Researcher: The target is an OmpA family protein from a Gammaproteobacteria bacterium.

Target sequence: MVPTDDDGRAVSTTFNFEFDKSDISTADFTRLQQIAKRLTEHRDRTATISGHCDERGTREYNLALGERRAKAVADFLMSAGVRESQITTKSMGEEVPLDAASTEAAWAKNRRAVIDIR

Starting nanobody, numbered sequentially along the chain: QVQLQESGGGLVQAGGSLRLSCAASGTTFSASDVGWYRQAPGKEREFVATIISSGFTFYADSVKGRFTISRDNAKNTVYLQMNSLKPEDTAVYYCAVLQRSSDPGGIGRRYWGQGTQVTVSS

Modelled complex:
């Protein structure tokens, strides 16, 4: 299932974070609500939310930070009406970068949570 | 632990208005996300509206423009103003609070009130 906006256009399921933060940006609220709407309409579907970090910090620290990022997205979806039974969270820590370069541009891409709807 | 008390339900004519209240205790209300859900006979409970701790609001499409959710943190109370009511709005309305988990990786738990009946006659 590909979540869509009110016009039927696909919406991105990747949500980025500032360095060392797990707060959901207010700019992302509408996209998250649109994903939540699709999940509430399709009770047989599930969302796996994976949290990711850039390479800075220890692997253990980043595993925990990824967990907080995934949890923040999960709690937001639940506040927007999604059932707990539809949500699974996990953390990839720093182990699955989108861009492995040691640059600010790459790190910004890596600091993310990704929703996979099945 | 979390206690939720809904009030304000009743019988109203189509086109009328009602204001529901949900008083919360046993949680840090200002840090909580609070929402309204409803369940009509023979149907599953459905999302109506939520106000998150920052004050941002979400609405189901079926009520957008007609219902308004608001909160009063000083009174630990959330309101649902329901205008232009339709017979299809007839349901038991439940207040729910999302209490965030303190465990790493744990997602929050939703706690429910007992519900208040809203009946909209045609």

Modeller: All structures and effects here come from comparing computed interfaces, not from measurement.

Researcher: What does D33->Y, in the binder's CDR1, do in the first round?

Modeller: It is predicted to be very harmful. D33 lies against target S79 and hydrogen-bonds to it, whereas the tyrosine variant cannot be placed reliably on the target. A large ring probably does not fit so close to the helix. The starting design remains the incumbent, the best so far.

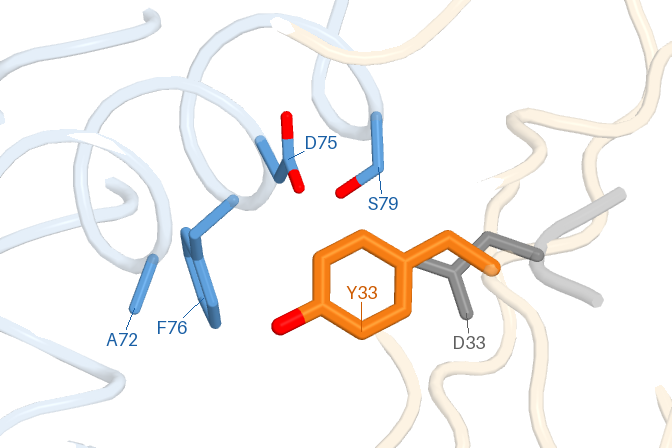
Binder D33->Y near target A72, D75, F76 and S79, with the old side chain gray, the new one orange and target residues blue. Each close-up shows one of several predicted models, with close polar atoms joined by dashes; some don't hold up in repeat predictions, and the text doesn't count them.

Researcher: What about F56->V in CDR2?

Modeller: This mutation is also predicted to be very harmful. F56 rests against target F29, and with valine no dependable binding pose emerges. Valine is still hydrophobic, but it may be too short to replace the contact between two aromatic rings.

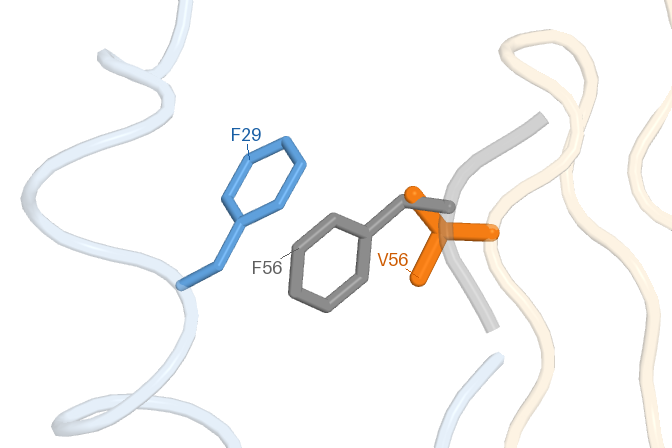
Binder F56->V beside target F29.

Researcher: How does R110->Y in CDR3 fare?

Modeller: The prediction is that it is harmful. R110 hydrogen-bonds to the backbone of target M78 and V82. Tyrosine keeps the M78 bond and leans on that residue, but gives up V82, while binder E44 stops packing against target R43. A rigid ring may be awkward to accommodate here.

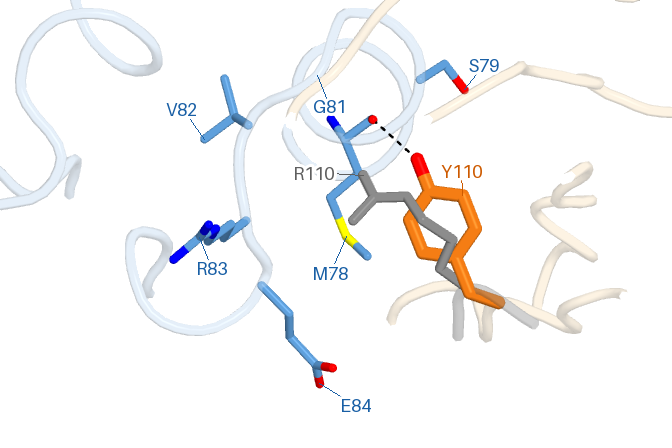
Binder R110->Y with target M78, S79, G81, V82, R83 and E84.

Researcher: And G108->S, in the same loop?

Modeller: It is predicted to be harmless, leaving things about level, so the incumbent stays. The glycine backbone hydrogen-bonds to target D75, and serine bonds to both K71 and D75. Binder R100 gains packing against D75, but binder I107 loses it against target M78, so the changes may cancel.

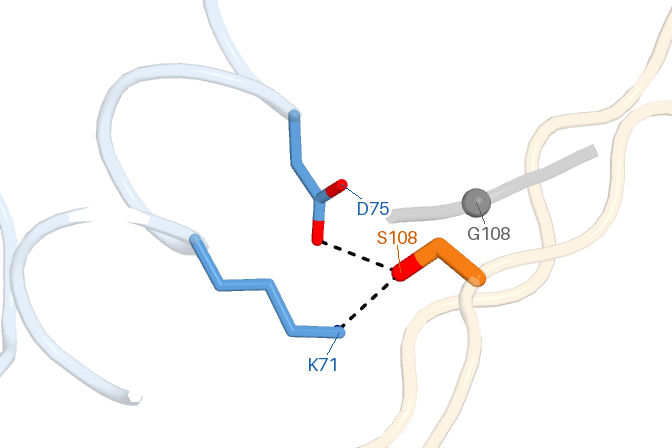
Binder G108->S with target K71 and D75.

Researcher: What happens with R100->L, also in CDR3?

Modeller: That too is predicted to be harmless, with no real change, and it is not kept. Leucine replaces the salt bridge to target D75 with simple packing against the same residue, which suggests that this charge pair is dispensable.

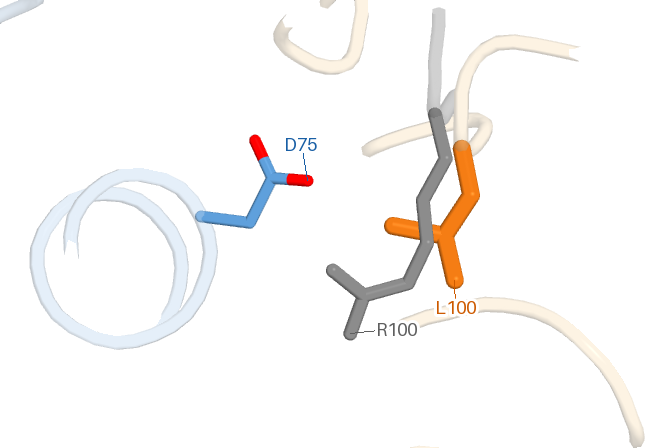
Binder R100->L beside target D75.

Researcher: What comes of D103->W + G108->H in CDR3?

Modeller: Together they are predicted to be very harmful. In the incumbent, D103 only grazes target K71, and the G108 backbone bonds to target D75. The double mutant has no trustworthy placement. Added bulk may disrupt the loop's fit, but neither mutation can be blamed alone.

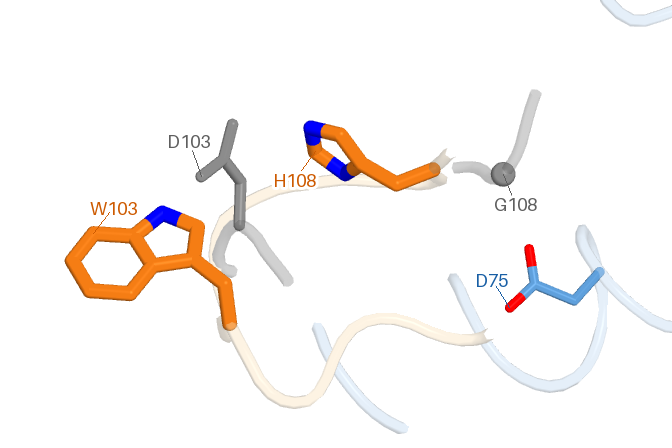
Binder D103->W + G108->H, shown with target D75.

Researcher: What does R110->M do?

Modeller: It is predicted to be helpful, and this variant becomes the incumbent. Arginine's hydrogen bonds to the backbone of target M78 and V82 disappear, and methionine merely brushes M78. Binder E44 also loses its packing and salt bridge with target R43. These losses do not explain the gain, though a flexible, neutral side chain may be easier to house than arginine or tyrosine.

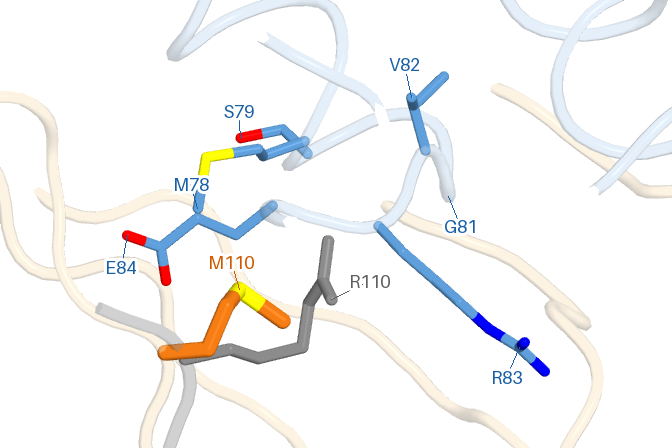
Binder R110->M with target M78, S79, G81, V82, R83 and E84.

Researcher: Back in CDR1, what about D33->G?

Modeller: Glycine is predicted to be very harmful there. It removes the side chain that touches and hydrogen-bonds to target S79, and the binder's position becomes uncertain. Since both enlarging and removing it fare badly, the site seems to need a compact polar group.

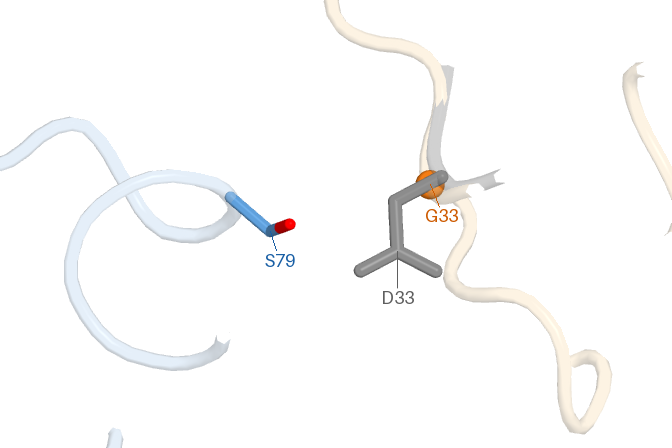
Binder D33->G near target S79, with the variant superimposed on the earlier design's pose.

Researcher: How does F58->L in CDR2 compare with the incumbent?

Modeller: It is predicted to be helpful and is carried forward alongside M110. Leucine touches the same target residues as phenylalanine, Q33, F76 and A80, and the backbone of binder Y59 gains a hydrogen bond to Q33. The smaller hydrophobic side chain may let this stretch settle better against the helices.

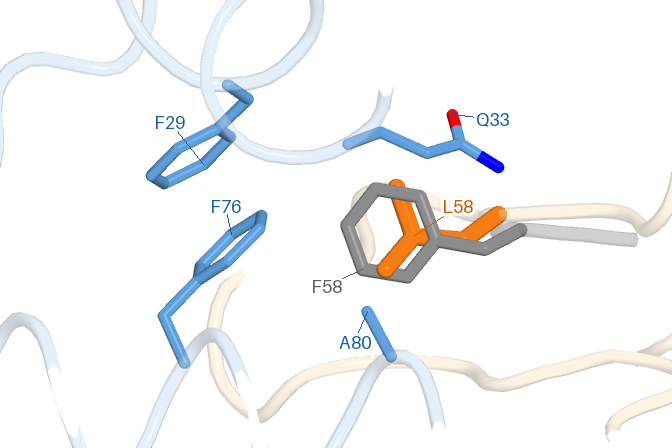
Binder F58->L among target F29, Q33, F76 and A80.

Researcher: And the round with I52->L + F56->Y, both in CDR2?

Modeller: The pair is predicted to be helpful, giving a new incumbent. I52 contacts only target F29, while L52 reaches F76 too, and Y56 preserves the aromatic contact with F29. Binder D61 ends up near target D6, a pairing of like charges that is apparently tolerated. Fuller coverage of the two target rings could explain the gain, but the mutations' separate shares are unknown.

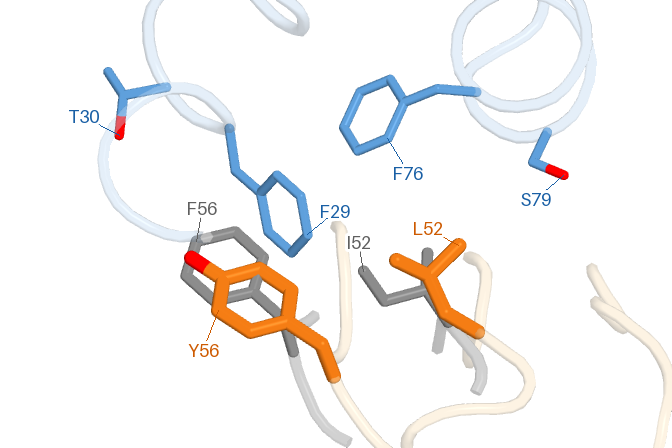
Binder I52->L + F56->Y with target F29, T30, F76 and S79.

Researcher: What does L58->F do in this background?

Modeller: Restoring phenylalanine is predicted to be harmful, so leucine stays. The ring still meets target Q33 and F76, but here it loses A80. Leucine is thus preferred in both backgrounds, probably for its shape.

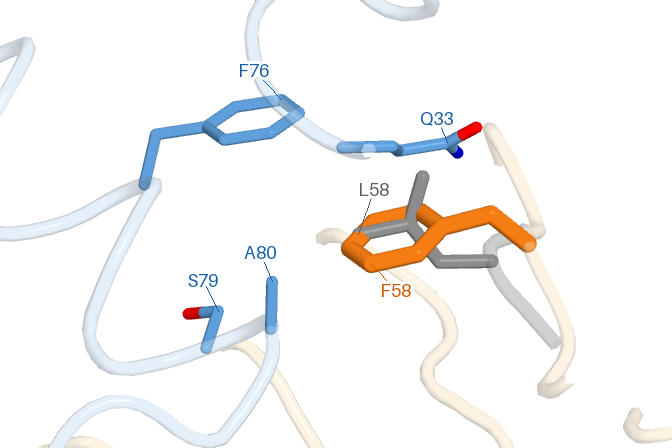
Binder L58->F with target Q33, F76, S79 and A80.

Researcher: What about L98->R in CDR3?

Modeller: This one is predicted to be very harmful. L98 sits against target D75 and M78. Arginine keeps both contacts and adds a salt bridge to D75, plus packing and a hydrogen bond with target S79, so the contacts do not account for the result. Burying a long, charged side chain may cost more than the new bonds repay.

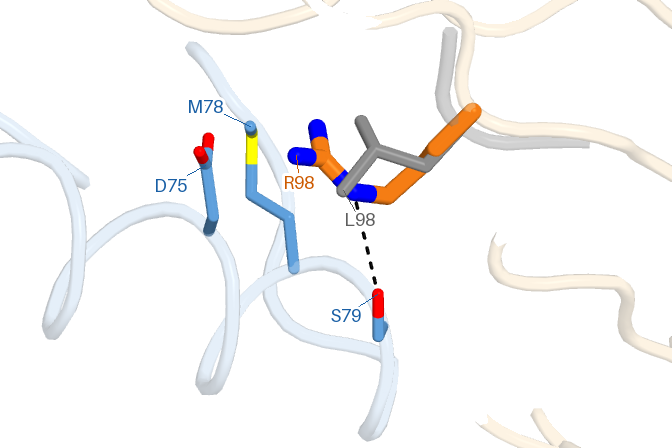
Binder L98->R with target D75, M78 and S79.

Researcher: How does L58->H turn out?

Modeller: Histidine is predicted to be very harmful. It retains target Q33 and F76 but loses A80. Elsewhere, binder Y37 gains a hydrogen bond to the backbone of target G81, and binder I107 comes away from target K71. Phenylalanine also loses A80 at less cost, so histidine's polarity may be an extra burden on this largely hydrophobic patch.

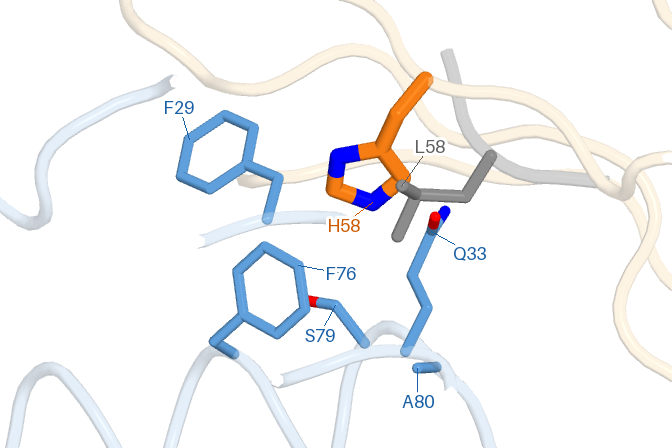
Binder L58->H among target F29, Q33, F76, S79 and A80.

Researcher: What is the effect of L58->S + Y59->T in CDR2?

Modeller: The combination is predicted to be very harmful. L58 covers target Q33, F76 and A80, while Y59 only skims Q33, and with both replaced no convincing complex is found. Losing leucine's packing is a plausible cause, although this round cannot separate the two mutations.

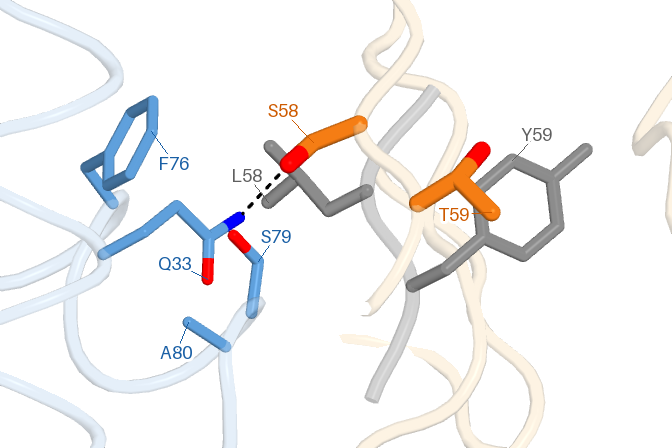
Binder L58->S + Y59->T with target Q33, F76, S79 and A80.

Researcher: And G108->R in CDR3?

Modeller: It is predicted to be very harmful. Arginine lies against target A74 and M78, but the backbone hydrogen bond to target D75 is gone, and binder I107 loses its packing with target K71 and M78. Binder D61 also moves away from target D6, without making up the loss. Given that serine is tolerated, I infer that the large side chain displaces the loop.

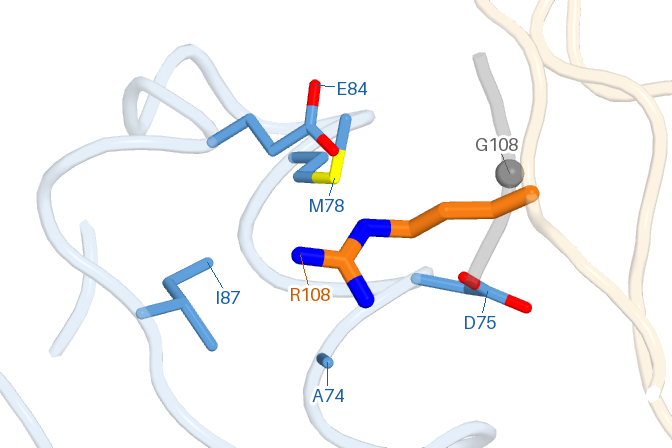
Binder G108->R with target A74, D75, M78, E84 and I87.

Researcher: What does Y56->I in CDR2 give?

Modeller: The mutation is predicted to be harmful, and the incumbent stands. Isoleucine still touches target F29, and the backbones of binder S101 and G106 gain hydrogen bonds to target K71, so no lost contact explains it. Taken with valine's result, it suggests that F29 pairs better with a flat ring than with a branched aliphatic group.

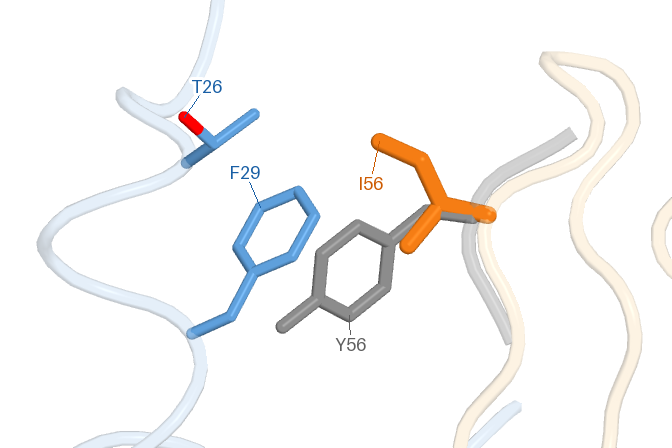
Binder Y56->I with target T26 and F29.

Researcher: Which design is best overall?

Modeller: The one carrying I52->L + F56->Y + F58->L + R110->M. It is predicted to be far better than the start, and its interface is modelled with confidence.

Final sequence: QVQLQESGGGLVQAGGSLRLSCAASGTTFSASDVGWYRQAPGKEREFVATILSSGYTLYADSVKGRFTISRDNAKNTVYLQMNSLKPEDTAVYYCAVLQRSSDPGGIGRMYWGQGTQVTVSS

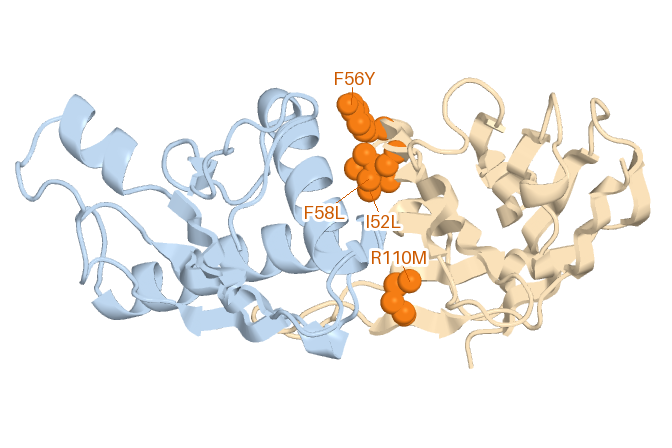
The whole final complex, with the target pale blue, the binder pale orange and side chains that differ from the start as orange spheres.

Researcher: What does this target want from a binder?

Modeller: The predictions favor hydrophobic CDR2 coverage of target F29, F76 and A80: leucine at binder position 58, an aromatic ring at 56, and leucine at 52, which is assessed only together with Y56. At target S79 they favor the compact, polar binder D33, with binder T50 bonding to the target backbone.

In CDR3 they favor leucine at 98 against target D75 and M78, a small residue at 108 beside the packed I107, and methionine at 110. Position 100 accepts arginine or leucine. In the binder's framework, Y37 and F47 cover target G81, while E44 and D61 form salt bridges with target R83 and K37 respectively, though no round tests those positions.

The predictions argue against tyrosine or glycine at binder position 33, branched aliphatic residues at 56, rings or polar groups at 58, arginine at 98 or 108, and tyrosine at 110. On this surface they appear to reward a good fit more than additional hydrogen bonds or salt bridges.